Substitutions in a minibinder against an archaeal DUF3368 domain

The binder covered a mostly helical surface of its target, a DUF3368 domain-containing protein from Archaea. A phenylalanine and a loop of proline, leucine and isoleucine lay beside other nonpolar side chains, with polar and charged residues around them. All structures and binding outcomes described here were computed, not measured.

Target sequence: MKVVSNSSPLIFLSAVGMLDLLKAEFEEILVPEAVYDEVTSNELKGSNEVKHADWIKALPIKNIDVISFLPILDRGEESAIVLSIEQNADLILLDDLAGRRAAMMQGLNVMGTLGFLKVMHRKGRIKNFKEVLDSLQKHGFWMNADLYSRMLED

Starting binder, 87 residues: MSSWFDVLAEELRRLAAEEGKSYEEIVEEQKEFLRRKLADPSLPEEEREFAEVYLRLLSAGEGESQSEIEALKAKFSKSFRRFVRRR

The two are predicted to dock like this:
Amino acid sequence: MKVVSNSSPLIFLSAVGMLDLLKAEFEEILVPEAVYDEVTSNELKGSNEVKHADWIKALPIKNIDVISFLPILDRGEESAIVLSIEQNADLILLDDLAGRRAAMMQGLNVMGTLGFLKVMHRKGRIKNFKEVLDSLQKHGFWMNADLYSRMLED
Amino acid sequence: MSSWFDVLAEELRRLAAEEGKSYEEIVEEQKEFLRRKLADPSLPEEEREFAEVYLRLLSAGEGESQSEIEALKAKFSKSFRRFVRRR
């Protein structure tokens, strides 16, 4: 299975201590170099965890010129979608609504941080799911009350 | 029914709001960028095809039928993938 990730899933999974679940589920995660540079900057909490994860592979996108045509998505999102197309990825990890919609329109399978955590919870890989969701919110992951409640439902 | 172009157009509207510009101003900036690209005779074929379709969609007005617009939106998605995979 070939999986590409944007910055947000890596940042938030690291923040809640769940980054290694990506390795357990997918074995390897591909990221564009722009995403890798963002998540490994010294300004981000978990940057060292990502730097030392040898299963997270930074790849250059081959067609840089495409990025200049699409100024409306952030560079990480655009790069992740382009890399996913170039690599024929089976799944792309994206949280932002615009990026997710763009990826779906390209025929990509999309999963967000919450979707991934829900799958891990259903597989019994998360001991206290409510604590993980609360930790996500504490780290700035926004969820409205309806979404939060639906996440806790089995 | 949403298309890749519809997603892009919604994001152009959001960008306009963030920058304090009208949608028409952002669209004109994009059209000018595309015109400069298309003026380059060395522009690769796949990139040229994508730029032409994108410019036509941004310029779509009362002259195109709804079915012509939908055909262009499909071509936008296809030409984008071809442009990405050119190498």
């Amino acid at each position: 299975m070939k999986v590409v990730s944007n910055s947000s899933p890596l940042i938030f999974l690291s923040a809640v201590g769940m980054l290694d679940l990506l390795k357990a589920e997918f074995e390897e995660i591909l990221v564009p170099e722009a995403v890798y540079d963002e998540v490994t900057s010294n300004e981000l909490k978990g940057s060292n965890e990502v730097k030392h994860a040898d299963w997270i592979k930074a790849l250059p996108i081959k067609n840089i010129d495409v990025i200049s045509f699409l100024p409306i998505l952030d560079r990480g999102e655009e790069s992740a979608i382009v890399l996913s197309i170039e690599q024929n990825a089976d799944l792309i990890l994206l949280d932002d609504l615009a990026g997710r919609r763009a990826a779906m329109m390209q025929g990509l399978n999309v999963m967000g941080t919450l979707g991934f955590l829900k799958v891990m919870h259903r597989k019994g890989r998360i001991k206290n799911f409510k604590e993980v969701l609360d930790s996500l919110q504490k780290h700035g992951f926004w969820m409205n009350a309806d979404l939060y409640s639906r996440m806790l439902e089995d | 029914m949403s298309s890749w172009f519809d997603v892009l157009a919604e994001e152009l509207r959001r960008l306009a709001a963030e920058e304090g510009k009208s949608y028409e101003e952002i669209v004109e900036e994009q059209k000018e960028f595309l015109r400069r690209k298309l003026a380059d005779p060395s522009l690769p074929e796949e990139e040229r095809e994508f730029a032409e379709v994108y410019l036509r969609l941004l310029s779509a007005g009362e002259g195109e039928s709804q079915s012509e617009i939908e055909a262009l939106k499909a071509k936008f998605s296809k030409s984008f993938r071809r442009f990405v995979r050119r190498r």

Binder helix 1 lay along target I72, A98, R101 and A102. Helices 2 and 3 gathered around target F69, and helix 4 covered target V66, V82 and I85. Each round altered the template, meaning the best design so far, and was compared with it.

Round 1 tried Y54F in helix 3, and predicted binding was about the same. Either ring only grazed target F69, so the hydroxyl appeared to matter little in this setting. Elsewhere, binder R86 gained a salt bridge to target D65, and binder E47 lost contact with F69. The template kept Y54.

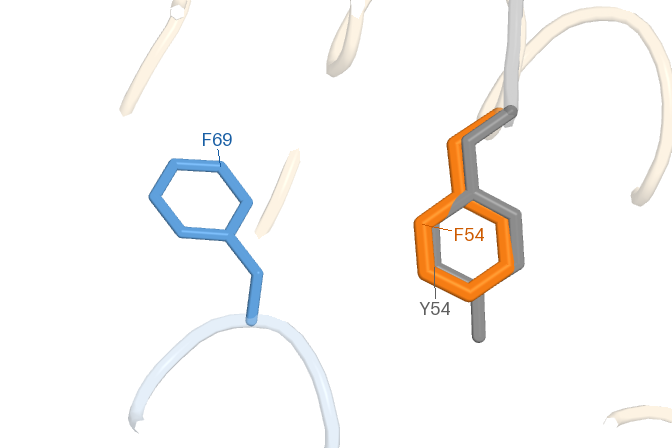
Y54F beside target F69, with the old side chain in gray, the new one in orange and target residues in blue. Here and below, any dashes link polar atoms that lie close in one sampled model; some don't hold up in repeat predictions, and the text doesn't count them.

Round 2 made V84L in helix 4, which was expected to be a weaker binder. The valine had nestled against target V66, V82 and I85, whereas the variant could not be placed reliably. Leucine is just as nonpolar but longer, so the site may have lacked room for it. V84 stayed.

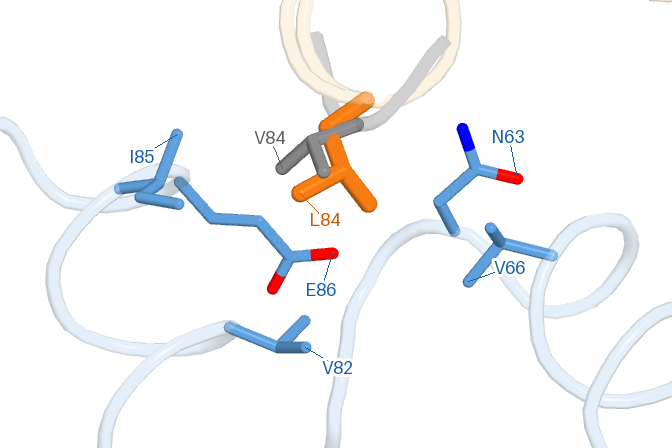
V84L with target N63, V66, V82, I85 and E86.

Round 3 combined R81K and R85P in helix 4. Predicted binding was much weaker, and both were dropped. Binder R81 had only brushed target M105 and Q106, but R85 had rested on target I85 and hydrogen-bonded to its backbone and to N88. The variant had no dependable placement. Proline cannot donate those bonds and disrupts helices, making it the likelier cause, though the substitutions were not separated.

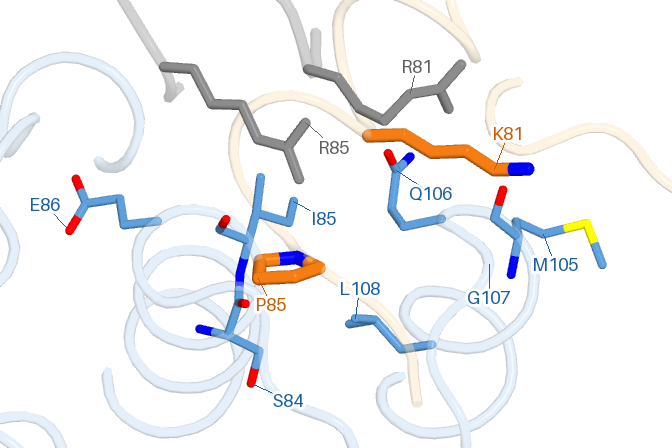
R85P and R81K, laid onto the earlier design's pose, near target I85, M105 and Q106.

In round 4, K37E in helix 2 left predicted binding essentially unchanged. Lysine and glutamate both leaned on target F69, suggesting that the contact relied on their carbon stems more than on charge. Small gains and losses elsewhere brought no net advantage, and K37 remained.

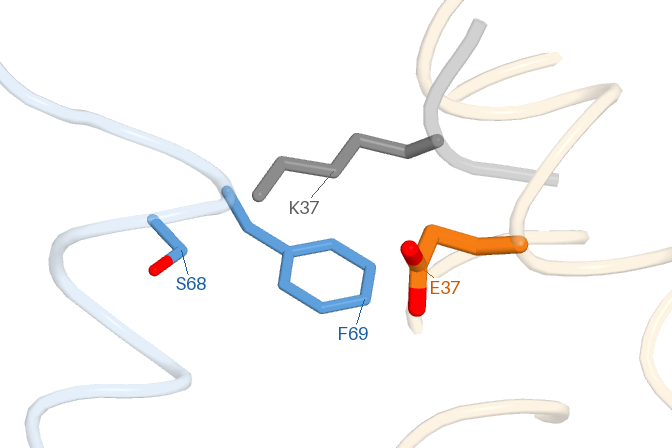
K37E next to target S68 and F69.

L34R, also in helix 2, came in round 5 and was expected to be a much weaker binder. The leucine had formed part of the nonpolar wall around target F69, and with arginine the binder's position became uncertain. A charge was probably hard to accommodate in that wall. L34 was retained.

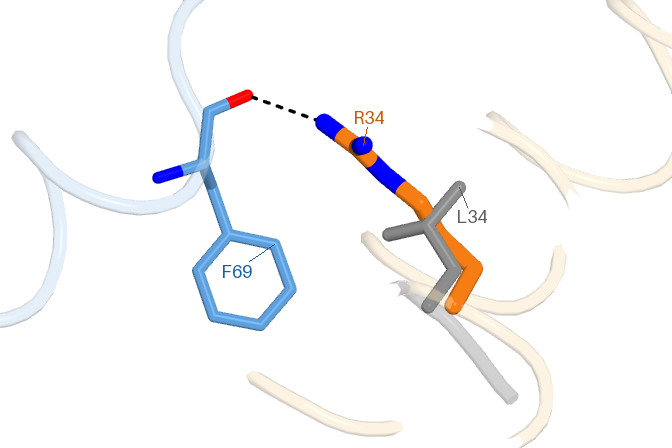
L34R beside target F69.

Round 6 paired W4F in helix 1 with Q30R in helix 2, and predicted binding was much stronger. Binder F4 kept tryptophan's contacts with target A102 and Q106 and added M105. R30 still lay against target P71 and now hydrogen-bonded to the F69 backbone. Binder L8 traded target I72 for L73, which binder E11 also reached. A better-seated helix 1 or the new bond could have been responsible, and neither substitution could be credited alone. This variant became the template.

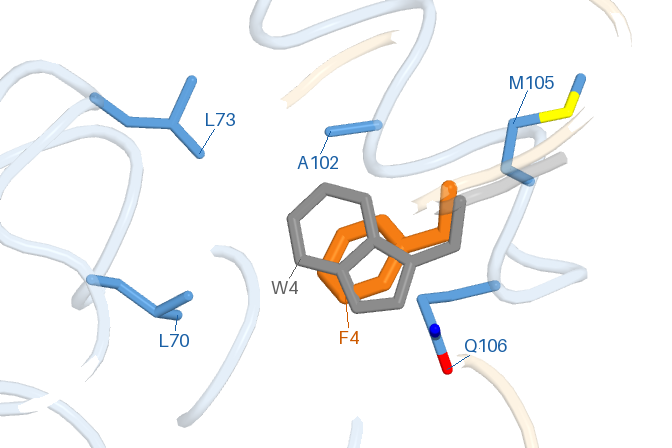
W4F among target L70, L73, A102, M105 and Q106.

With F4I in round 7, predicted binding became much weaker. Isoleucine still met target A102 and Q106 but no longer reached M105. A broad aromatic ring apparently filled this site better than a smaller, branched side chain. The template kept F4.

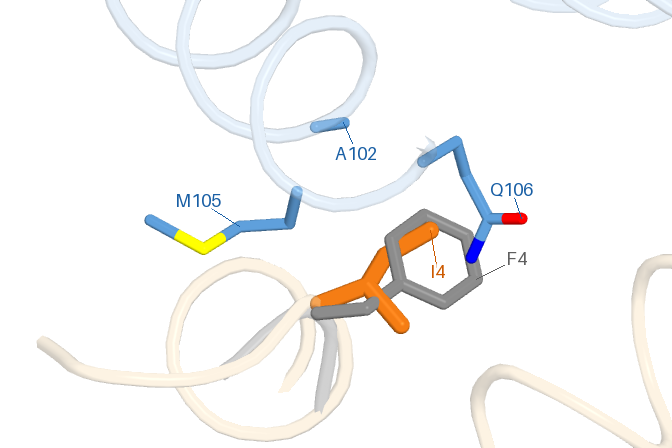
F4I facing target A102, M105 and Q106.

Round 8 introduced S77L in helix 4, giving what was expected to be a much weaker binder. Serine had sat at the fringe of target M105 and Q106. Leucine made fuller contact with M105, while binder L8 lost target L73. The extra bulk may have disturbed the seating of helix 1, although these contacts hardly accounted for so large a loss. S77 stayed.

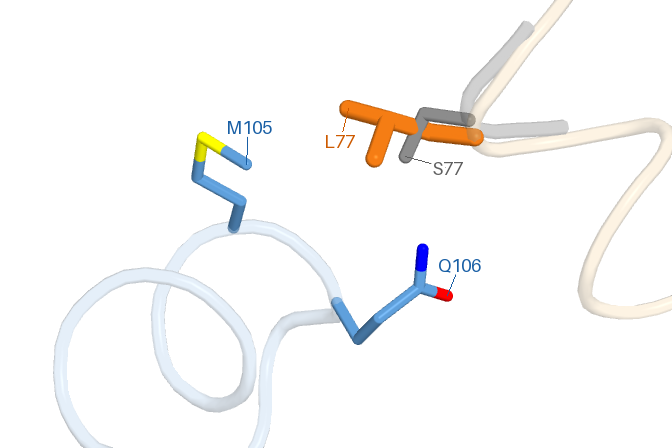
S77L near target M105 and Q106.

Round 9 tried S77L together with F80M, and predicted binding was again much weaker. Binder F80 had spanned target V66, L70, I85 and Q106, and the variant found no trustworthy position. Flexible methionine might fill that space poorly, but S77L had been costly alone, so the effect of F80M remained unknown. Neither was kept.

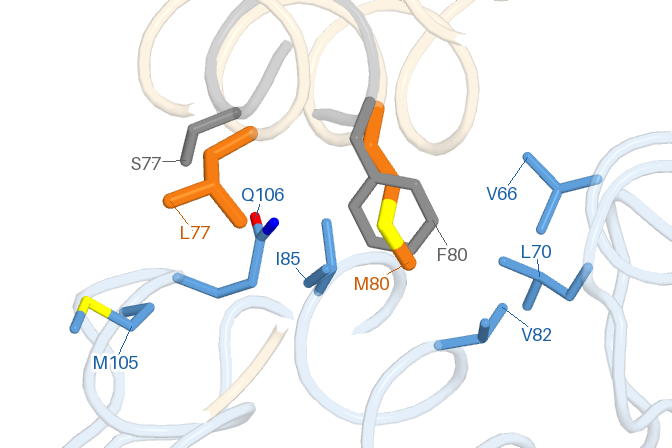
F80M and S77L with target V66, L70, V82, I85, M105 and Q106.

F4L and V84T, made together in round 10, gave much weaker predicted binding. Like isoleucine, leucine at binder position 4 missed target M105. Threonine at 84 touched target V82 and I85 but lost V66, and it brought a hydroxyl into a nonpolar patch. Binder R81 also lost a hydrogen bond to target Q106. Either substitution could have contributed, and both were set aside.

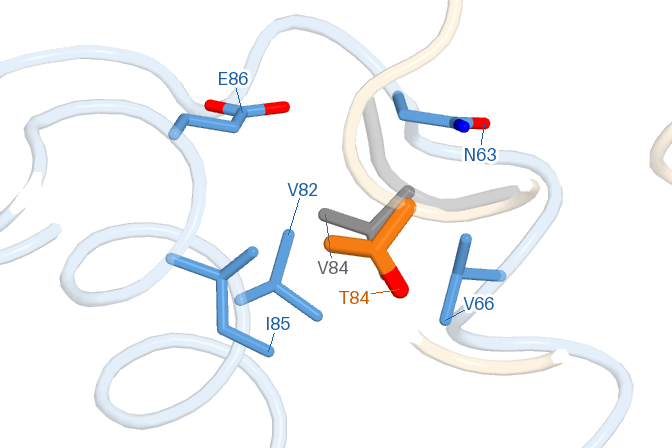
V84T with target N63, V66, V82, I85 and E86.

Round 11 made R86S at the end of helix 4, and this variant was expected to be a stronger binder. Arginine had formed a salt bridge with target D65, whereas serine only skimmed target N63. Binder V84 gained a backbone hydrogen bond to N63, and L8 regained target I72, though E11 lost L73. An exposed salt bridge often contributes little, and the shorter side chain may have let the helix end settle closer. R86S was carried forward.

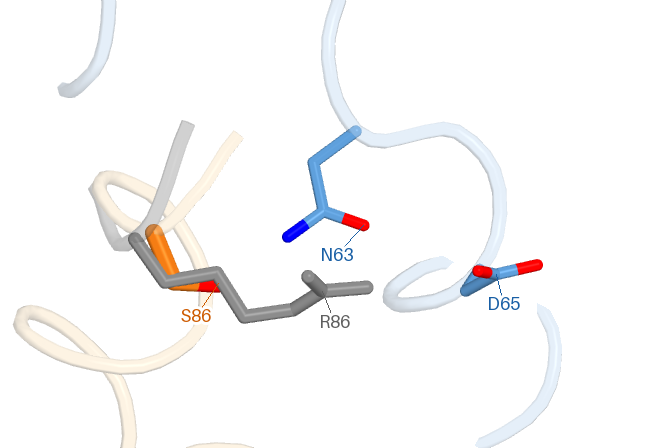
R86S near target N63 and D65.

For A51Q in helix 3, tried in round 12, predicted binding was much weaker. Alanine had scarcely reached target F69, while glutamine pressed against it. Helix 1 contacts also shifted: binder F4 lost target Q106 and gained I72 and R101, V7 lost A102, and L8 lost L70. The larger, polar side chain may have crowded F69 and displaced the binder. A51 was retained.

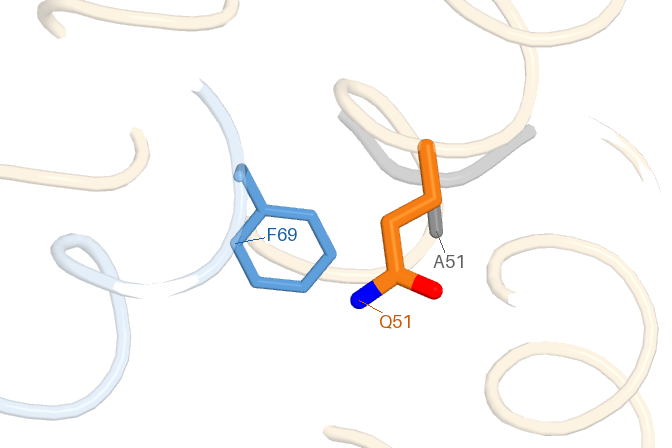
A51Q beside target F69.

Round 13 combined E10W in helix 1 with R30Q, and the result was expected to be a weaker binder. Tryptophan gave up the salt bridge from binder E10 to target R101 and found no lasting contact. In this template R30 lay against target P71, and glutamine exchanged that contact for a hydrogen bond to the F69 backbone. Either loss might have mattered. The template was unchanged.

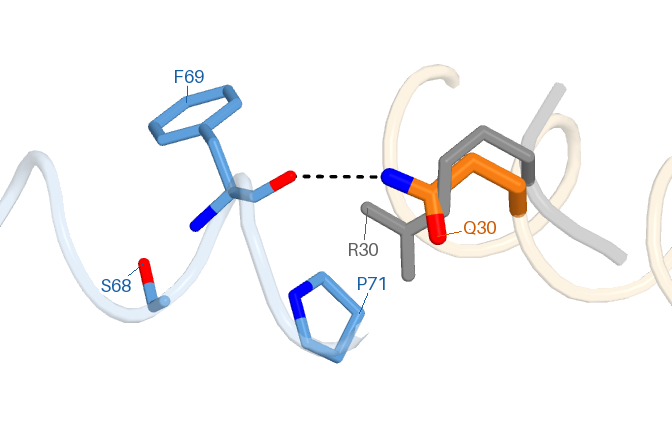
R30Q with target S68, F69 and P71.

Round 14 tested I69V in binder helix 4, with no appreciable change in predicted binding. Neither side chain had a persistent contact with the target, which fitted the outcome. Binder R14 gained a hydrogen bond to the target I72 backbone without evident benefit, and the binder kept I69.

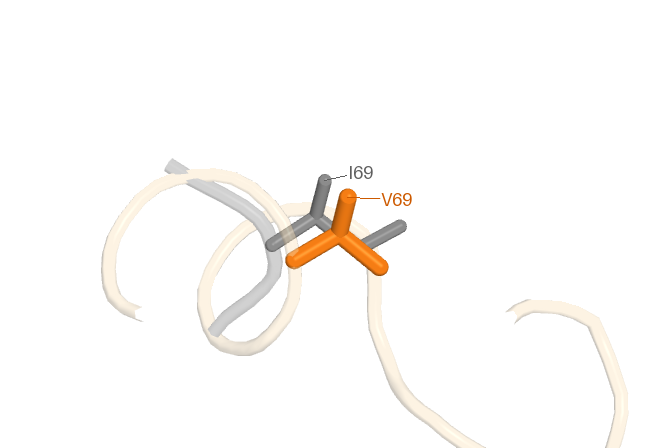
Binder I69V, with no target residue close enough to be drawn.

In round 15, F4W and F50M together made predicted binding much weaker. Tryptophan kept target A102, M105 and Q106 and added L70, while binder L8 lost target L73. Methionine in helix 3 still touched target F69, but without a ring to set against it. Reaching M105 was evidently no guarantee. Excess bulk at 4 or lost aromatic packing at 50 could have explained the result, and neither substitution was adopted.

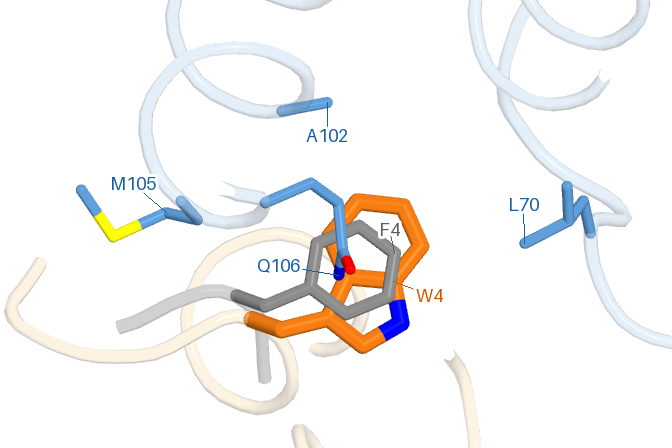
F4W among target L70, A102, M105 and Q106.

Round 16 returned to Y54F, and this time predicted binding was stronger. Phenylalanine lightly touched target I72 as well as F69, while binder L8 lost I72. Removing a hydroxyl may have suited this nonpolar edge, but such faint contacts explained little. The template had acquired W4F, Q30R and R86S since round 1, so the benefit seemed to depend on context. Y54F joined the template.

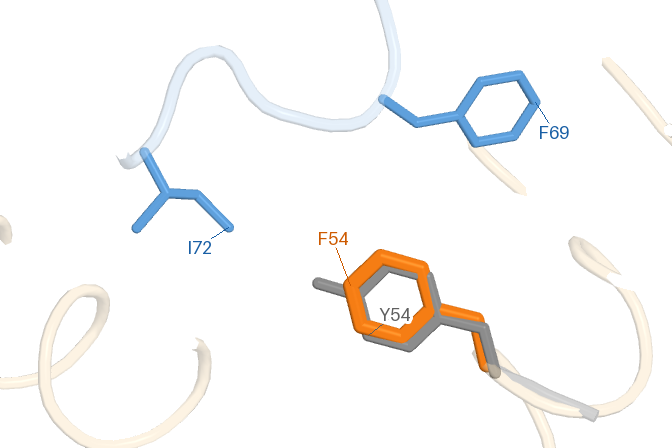
Y54F near target F69 and I72.

Round 17 paired F50Y with F83I in helix 4, and the variant was expected to be a much weaker binder. Tyrosine still met target F69. Isoleucine kept the backbone hydrogen bond to target N63 and the contacts with V66 and F69, but lost phenylalanine's packing against N63 and D65. Binder V84 also lost its bond to N63, and new hydrogen bonds from binder S2 and S77 did not compensate. The smaller residue at 83 or the hydroxyl at 50 may have been responsible. Both were dropped.

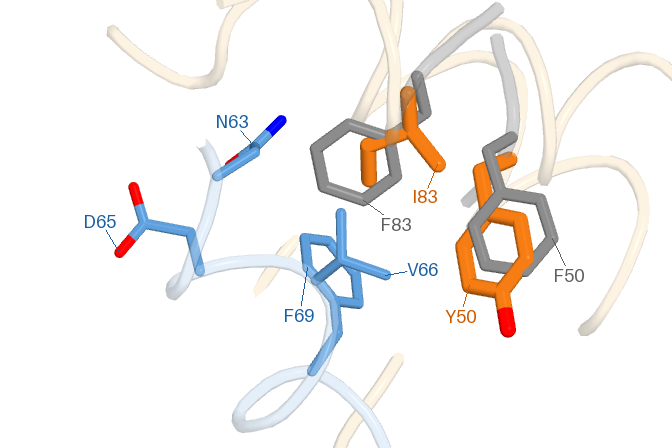
F83I and F50Y with target N63, D65, V66 and F69.

The best design was that of round 16, carrying W4F, Q30R, Y54F and R86S. Its interface was modelled with confidence, and its predicted binding was much stronger than that of the starting binder.

Final binder: MSSFFDVLAEELRRLAAEEGKSYEEIVEERKEFLRRKLADPSLPEEEREFAEVFLRLLSAGEGESQSEIEALKAKFSKSFRRFVRSR

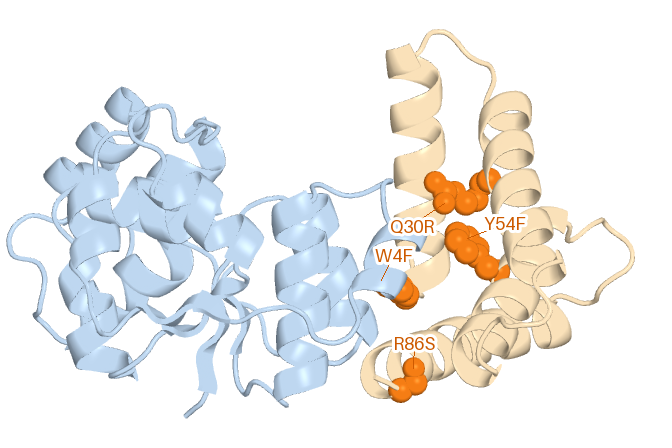
The final complex, with the target in pale blue, the binder in pale orange and side chains that differ from the start as orange spheres.

For this target, the predictions favored closely fitted nonpolar side chains in three places. Target F69 was enclosed by binder F33, L34, F50 and F83, with a small residue preferred at 51, either charge tolerated at 37, and phenylalanine helpful at 54 in the later template. The patch around target V66 and I85 took binder F80 and a compact valine at 84. Target A102, M105 and Q106 were best served by phenylalanine at binder position 4, while the rest of helix 1 covered target I72 and L73.

At the edges, the favored design placed binder R30 against target P71 and R85 near target N88, with a short serine at 86 and backbone hydrogen bonds to target N63. Support for R30, F50, F80, F83 and R85 came only from contacts and paired substitutions. The predictions argued against arginine at binder position 34, isoleucine at 4, added bulk at 51, 77 or 84, and probably proline at 85. Fit appeared to matter more than added contact, since fuller contact at 51 and 77 accompanied much weaker predicted binding.